Researcher: How does a nanobody grip a surface where exposed leucines and a phenylalanine lie among aspartates and glutamines? It has to cover greasy side chains without stranding the polar ones. The target is a glutaredoxin from Bacillales, and the site is mostly helical.

Target sequence: MQQVVFYTREKCQLCEDAKQILNLLQDDYLFEVVEKDIESSDEWTEKYGLMIPVIEIDGEIVQYGQIDPFTVSKRLQQKS

Starting nanobody: EVQLVESGGGLVQAGGSLRLSCVASGITLDNFLVAWYRQPPGNERDWVATILRSTPFAADSVKGRFTVSRDNAKNTLYLQMNSLEPEDTATYYCWDFENQIWGQGTLVTVSS

Predicted complex (target, then binder):
């Protein structure tokens, strides 16, 4: 099953928007959302703290900050 | 046959409004994901706005000014463009995700 890694934190409006987008896409695509709360890791906070939310698929950052459903869906469509 | 046809483009002064239409024929517009893109003169095609099922999303550059909607009974996707700026000058295309097809485009020119 395809995994979509979602770096996020609490009290983040852009993160809530991105989560809504991922939930709606799951209605039509089979993938698992792996949420990673950056506040639980100093490493993730340092690496992603100014970028969140971050969408990563197959080790590649697809989008960050402002997430649009078209770009994410196109990337999901490209996987084998 | 199967095609998407955009219309409603034209010349408008900055601060003005236009409503673009995209009518599908030979197919039903995808109920999952349809989008508007635009290509400014001499530049690449950029994402403008999307409806994902019934929820609209828009690029930061047009958020609050452009509204995407659709009328399933008319098999039509709309883009309401308000507070137009010269930087909005582009050929606007609709795209249907399910069928992977583009329309021919409709030109919007915003003069200052």
């Amino acid at each position: 099953m395809q995994q979509v890694v979602f770096y996020t934190r609490e009290k983040c409006q852009l993160c809530e928007d991105a989560k809504q987008i991922l939930n709606l896409l799951q209605d039509d695509y089979l993938f698992e959302v792996v949420e990673k709360d950056i506040e639980s890791s100093d490493e993730w906070t340092e690496k992603y703290g100014l970028m969140i939310p971050v969408i990563e698929i197959d080790g590649e950052i697809v989008q960050y900050g402002q997430i649009d459903p078209f770009t994410v869906s196109k990337r999901l469509q490209q996987k084998s | 046959e199967v095609q998407l046809v955009e219309s409603g483009g034209g010349l408008v002064q900055a601060g003005g409004s236009l409503r673009l239409s995209c009518v599908a024929s030979g197919i039903t517009l995808d109920n999952f994901l349809v989008a508007w893109y635009r290509q400014p003169p001499g530049n690449e095609r950029d994402w403008v706005a999307t409806i994902l099922r019934s929820t609209p999303f828009a690029a930061d550059s047009v958020k609050g000014r452009f509204t995407v909607s659709r009328d399933n009974a008319k098999n039509t996707l709309y883009l309401q463009m308000n507070s137009l700026e010269p930087e909005d000058t582009a050929t606007y295309y609709c795209w249907d995700f399910e069928n992977q097809i583009w329309g021919q485009g409709t030109l919007v020119t915003v003069s200052s």

Modeller: Nothing here is measured: the structures and the effects on binding are all computed predictions. Numbering runs sequentially along each chain, with no antibody scheme. Swaps are always in the binder, and each design is compared with the best so far, the working design.

Researcher: Take L33M in CDR1, where leucine rests on target Phe70.

Modeller: It is predicted to be neutral, so the starting design stays. Methionine also reaches target Pro69, and binder Lys63 pairs with target Asp17, but binder Ala35 and Tyr37 leave Phe70. The gains and losses may cancel.

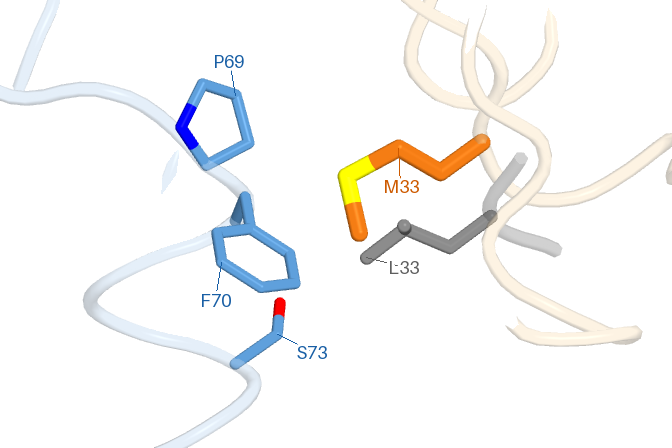
L33M beside target Pro69, Phe70 and Ser73, with the old side chain gray, the new one orange and target residues blue. Here and below, any dashes link polar atoms that lie close in one sampled model; the text follows the consensus of the predictions, so the two can differ.

Researcher: What about L33M with A59H? That CDR2 alanine has no steady target contact.

Modeller: The pair is predicted to boost binding and becomes the working design. Met33 behaves as before, while His59 lies against target Gln66. Since L33M alone was neutral, the histidine probably makes the difference by extending the interface.

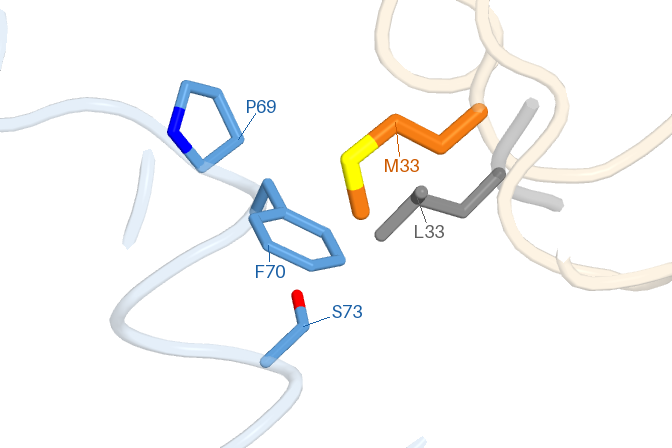
L33M with target Pro69, Phe70 and Ser73.

Researcher: And F57S with W95M? Phe57 in CDR2 covers target Gln20, Ile21, Leu24 and Pro69, while Trp95 in CDR3 meets target Phe70.

Modeller: The modelled interface deteriorates sharply, and no reliable binding mode emerges. Removing both aromatic side chains probably uncovers hydrophobic surface, though their shares cannot be separated.

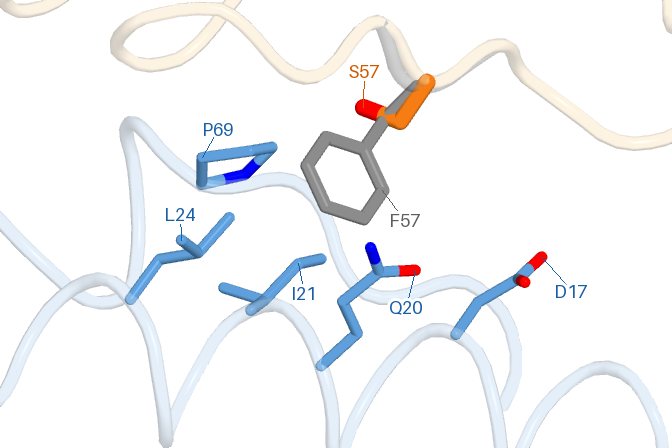
F57S, overlaid on the earlier pose, with target Asp17, Gln20, Ile21, Leu24 and Pro69.

Researcher: Binder Leu52, in CDR2, sits against target Leu24, Leu25 and Pro69. What does L52D do?

Modeller: It is expected to give a weaker binder. The pose shifts, aspartate keeps only Leu24, and binder Met33 loses target Phe70. A carboxylate is costly to strip of water, and this greasy patch probably offers little in return.

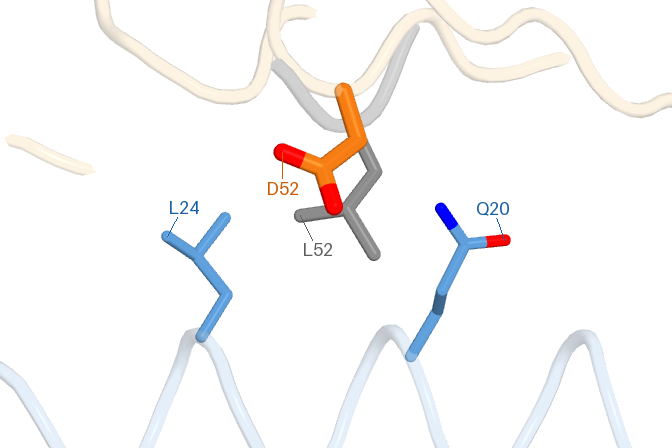
L52D with target Gln20 and Leu24, the old binder overlaid on the new pose.

Researcher: Suppose L52Q comes with R53L, replacing that leucine and the neighbouring arginine, which forms a salt bridge with target Asp28.

Modeller: That is predicted to be strongly deleterious, with no trustworthy placement of the binder. A polar amide replaces a hydrophobic contact and a charge pair disappears; either could be responsible.

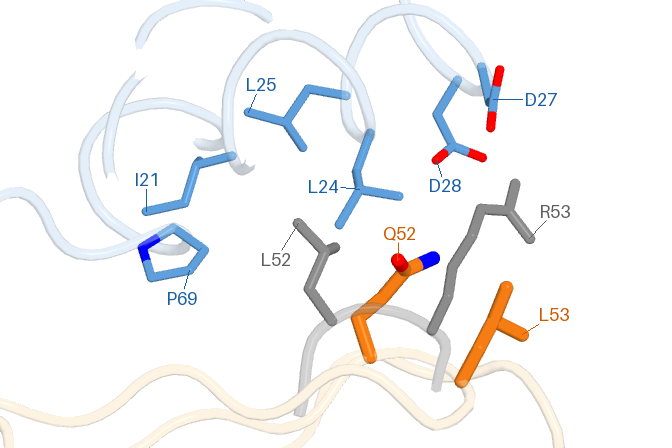
L52Q and R53L, overlaid on the earlier pose, with target Ile21, Leu24, Leu25, Asp27, Asp28 and Pro69.

Researcher: How about L52Y with F57N? Both original residues touch target Leu24 and Pro69.

Modeller: This design is expected to be a far weaker binder, and its pose is uncertain. Tyrosine may crowd the leucine's space, while asparagine offers much less nonpolar surface than phenylalanine.

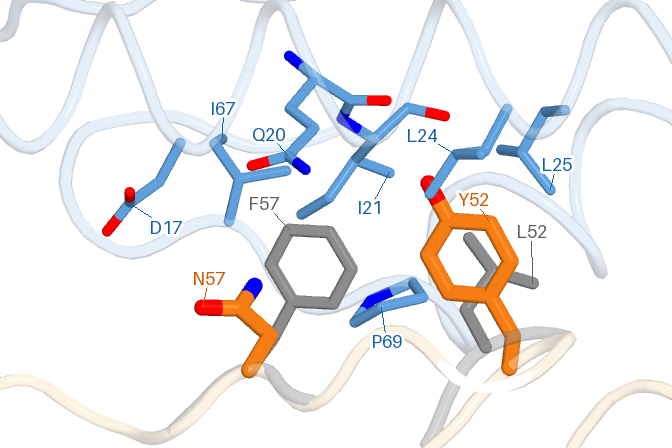
L52Y and F57N, overlaid on the earlier pose, with target Asp17, Gln20, Ile21, Leu24, Leu25, Ile67 and Pro69.

Researcher: And L52F alone, at that same contact with the target's leucines?

Modeller: It is predicted to diminish binding greatly, again without a dependable pose. Phenylalanine is hydrophobic too, so I infer that this position needs leucine's size and shape as well as its greasiness.

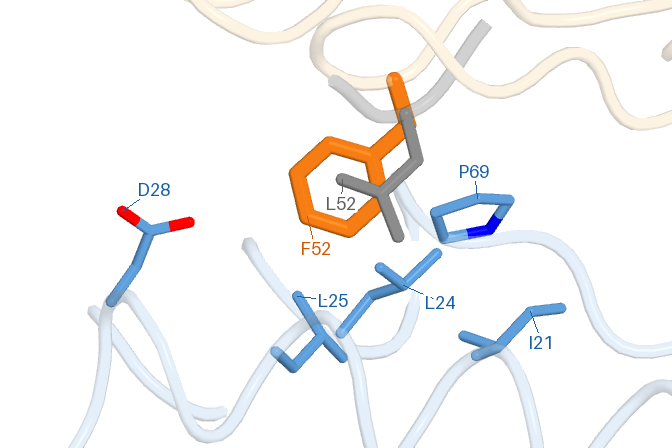
L52F with target Ile21, Leu24, Leu25, Asp28 and Pro69.

Researcher: Consider T55V with F97R. Thr55 in CDR2 touches target Leu24, and Phe97 in CDR3 lies against target Phe70, Ser73 and Gln77.

Modeller: The modelled interface improves, and both swaps enter the working design. Val55 stays on Leu24, with a methyl in place of the hydroxyl. Arg97 forms a salt bridge with target Asp28 and a hydrogen bond to target Tyr29, while framework Tyr37 hydrogen-bonds to target Asp68. Each swap plausibly suits its surroundings, but neither can be credited alone.

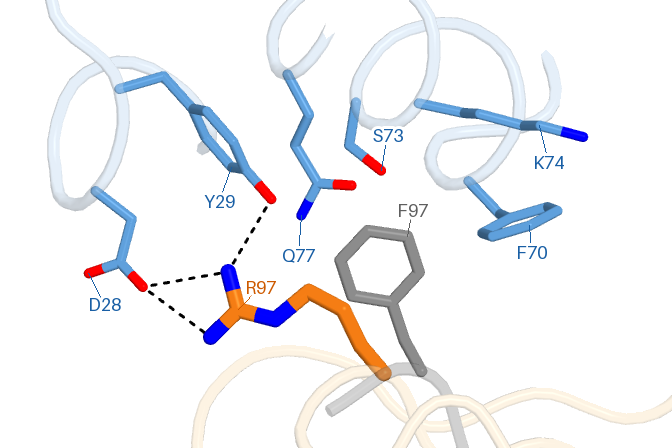
F97R with target Asp28, Tyr29, Phe70, Ser73, Lys74 and Gln77.

Researcher: Binder Phe57 now spans target Asp17, Gln20, Ile21 and Leu24. What happens with F57Q?

Modeller: The swap is predicted to be highly deleterious. Glutamine only grazes Asp17, Gln20 and Ile21, the pose moves, and binder Phe32 loses target Leu25 and Asp28. The broad ring may help seat the whole binder against this helix.

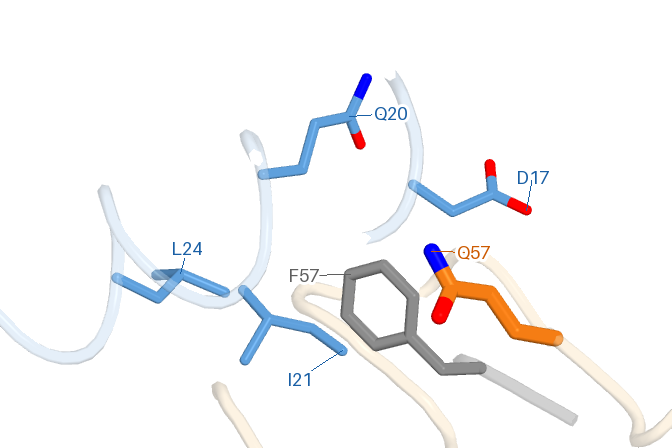
F57Q with target Asp17, Gln20, Ile21 and Leu24.

Researcher: What of M33L with Q100G? Met33 lies on target Pro69 and Phe70, while Gln100 in CDR3 just brushes target Gln77.

Modeller: Together they are predicted to diminish binding severely, leaving no credible pose. Glycine might loosen CDR3, or leucine might fit the altered interface less well. The earlier contacts do not settle it.

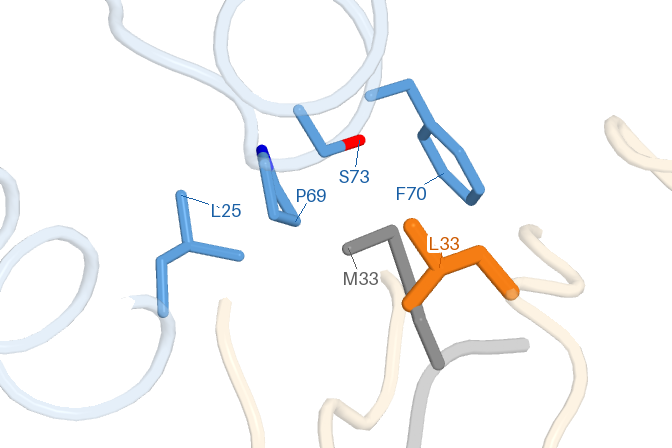
M33L with target Leu25, Pro69, Phe70 and Ser73.

Researcher: Binder Trp95 rests on target Phe70. How does W95F fare?

Modeller: It is expected to make a stronger binder, and it is carried forward. Phe95 keeps the contact, and binder Arg97 now also lies against Phe70, giving up its salt bridge to target Asp28. The smaller ring may leave room for both side chains.

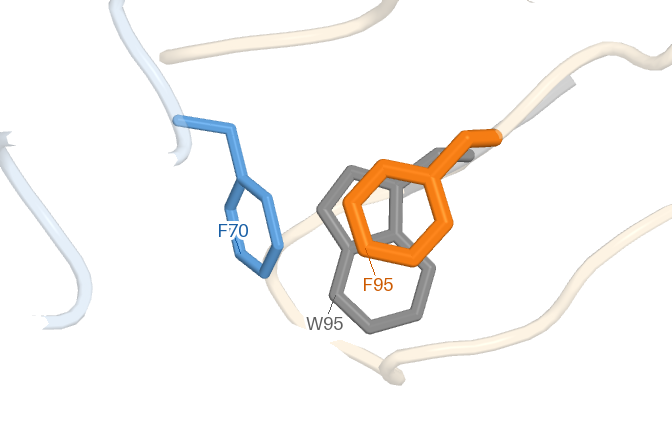
W95F with target Phe70.

Researcher: In CDR1, Phe32 touches target Leu25, Asp28 and Tyr29. What about F32L?

Modeller: The modelled interface deteriorates badly, and the binder has no convincing position. Leucine keeps the hydrophobic character, but probably lacks the reach and flat face to span those residues.

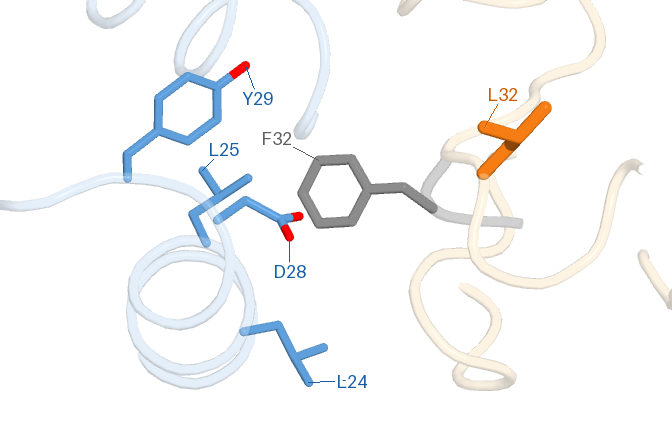
F32L with target Leu24, Leu25, Asp28 and Tyr29.

Researcher: And F57L, where the ring covers the target helix from Asp17 to Leu24?

Modeller: That is expected to be a much weaker binder, with its placement unresolved. Taken with the polar replacements, this suggests the helix needs a broad aromatic face here.

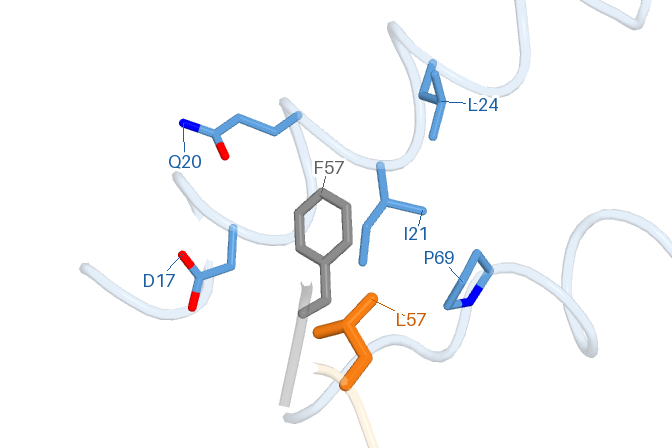
F57L with target Asp17, Gln20, Ile21, Leu24 and Pro69.

Researcher: Binder Arg53 touches target Leu24 and pairs with target Asp28. What does R53K change?

Modeller: It is predicted to be neutral, and the working design keeps arginine. Lysine still touches Leu24 but pairs with target Asp27 instead. Adjacent aspartates apparently give a positive charge a choice of partners.

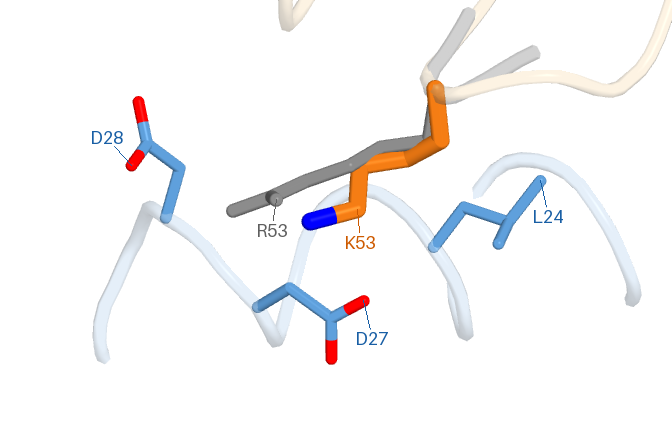
R53K with target Leu24, Asp27 and Asp28.

Researcher: Take T28I with M33L, both in CDR1. Thr28 has no steady contact, and Met33 lies on target Pro69 and Phe70.

Modeller: The combination is predicted to be strongly deleterious. Yet Ile28 stays off the target, and Leu33 keeps methionine's partners. Binder Trp47 trades target Ile67 for Gln66, and binder Phe57 loses target Asp17, but such small shifts hardly explain the loss.

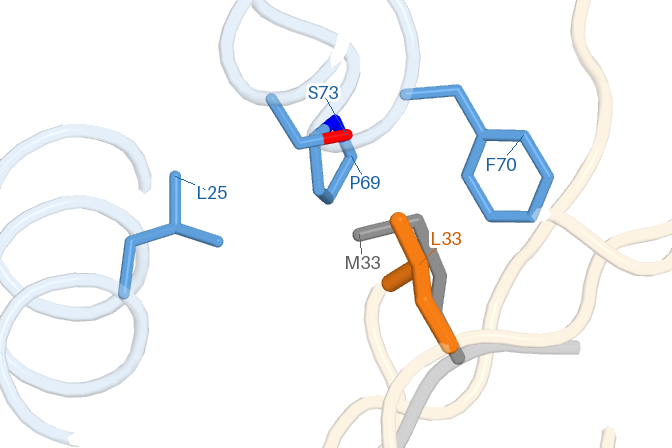
M33L with target Leu25, Pro69, Phe70 and Ser73.

Researcher: Binder Asp30, also in CDR1, has no steady contact either. What about D30S?

Modeller: It is predicted to boost binding and joins the working design. Serine makes no lasting contact, though binder Arg97 gains a hydrogen bond to target Ser73. Removing a negative charge might suit this acidic target, but the contacts give no direct explanation.

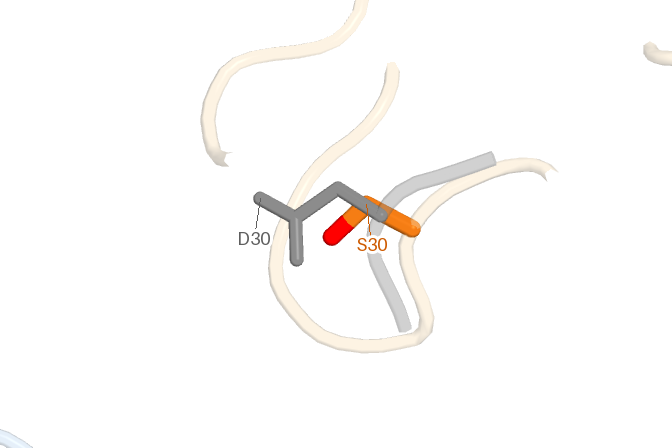
D30S, with no target residue close enough to draw.

Researcher: How about R53A with F95T? The arginine pairs with target Asp28, and the phenylalanine sits on target Phe70.

Modeller: The modelled interface deteriorates greatly. Ala53 merely skims target Leu24, and Thr95 has no steady partner. Losing the salt bridge and the aromatic contact together probably accounts for it, in unknown proportions.

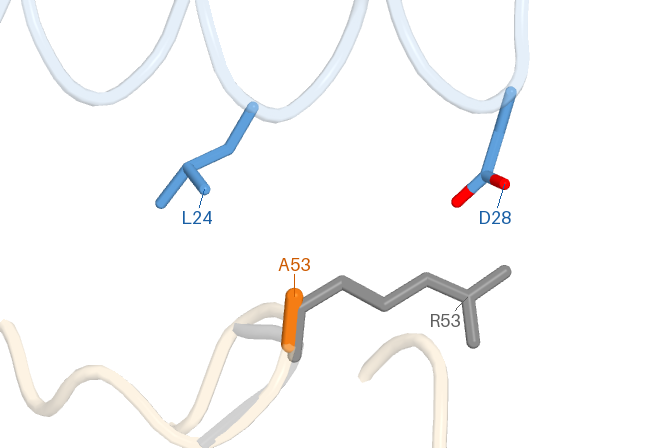
R53A with target Leu24 and Asp28.

Researcher: And M33L with R53K, changing the contact with target Pro69 and Phe70 along with the bridge to target Asp28?

Modeller: This design is expected to be a weaker binder. Leu33 retains both partners, while Lys53 pairs with target Asp27 and Asp28 and hydrogen-bonds to the backbone of target Leu24. Those contacts do not explain the decline. R53K alone was neutral earlier, so suspicion falls on leucine, though every return to it comes with another swap.

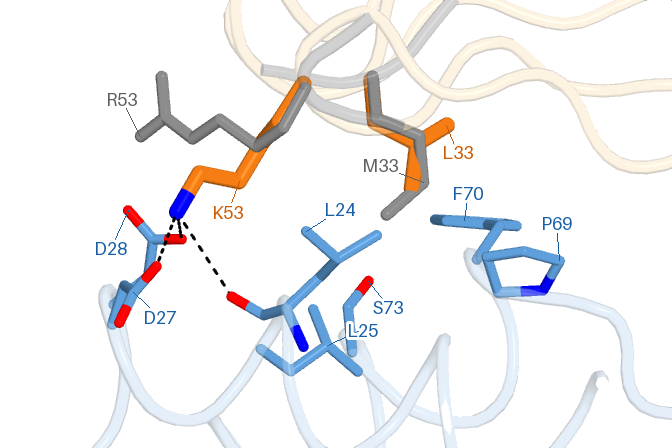
M33L and R53K with target Leu24, Leu25, Asp27, Asp28, Pro69, Phe70 and Ser73.

Researcher: What about S54G with A58Y? Neither CDR2 residue has a steady target contact.

Modeller: The pair is predicted to be beneficial, and both are kept. Gly54 stays off the target, and Tyr58 only brushes target Gln66. Glycine might ease the loop's turn, but the contacts explain little and neither swap is isolated.

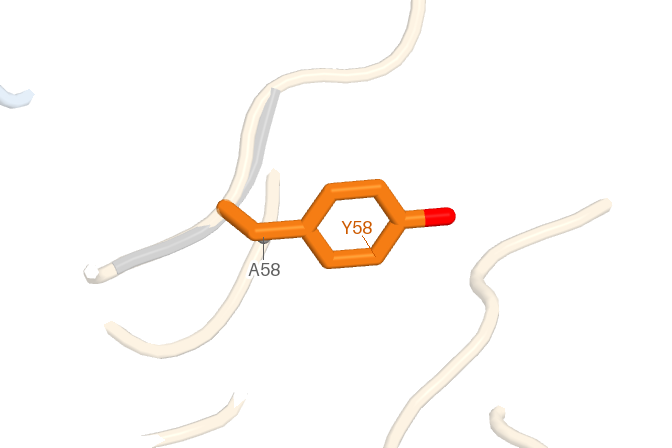
A58Y, with no target residue close enough to draw.

Researcher: Where does that leave the nanobody?

Modeller: That design is the best overall, carrying D30S, L33M, S54G, T55V, A58Y, A59H, W95F and F97R. It is expected to be a far stronger binder than the start, and its interface is modelled with confidence.

Final sequence: EVQLVESGGGLVQAGGSLRLSCVASGITLSNFMVAWYRQPPGNERDWVATILRGVPFYHDSVKGRFTVSRDNAKNTLYLQMNSLEPEDTATYYCFDRENQIWGQGTLVTVSS

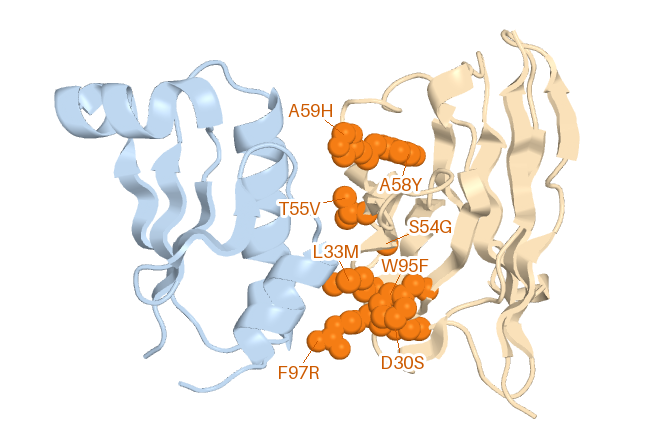
The final complex, with the target pale blue, the binder pale orange and side chains that differ from the start as orange spheres.

Researcher: So what does this target want from a binder?

Modeller: The predictions favor closely fitted hydrophobic cover for target Ile21, Leu24 and Leu25. That means leucine at binder position 52 and phenylalanines at 32 and 57, with Val55 alongside. Around target Pro69 and Phe70, they favor phenylalanine over tryptophan at 95 and, less certainly, methionine at 33.

At the polar rim, they favor a positive charge at binder position 53, facing target Asp27 or Asp28, and histidine at 59 against target Gln66. Binder Arg97 hydrogen-bonds to target Ser73 and Gln77. The framework takes part too, with Trp47 on target Ile67 to Pro69, Tyr37 on target Asp68, Asp60 on target Gln66 and Lys63 on target Asp17.

The predictions argue against polar or charged residues at binder positions 52 and 57, an aromatic ring at 52, and leucine at 32 or 57. At these central positions, a hydrophobic side chain also seems to need a matching shape.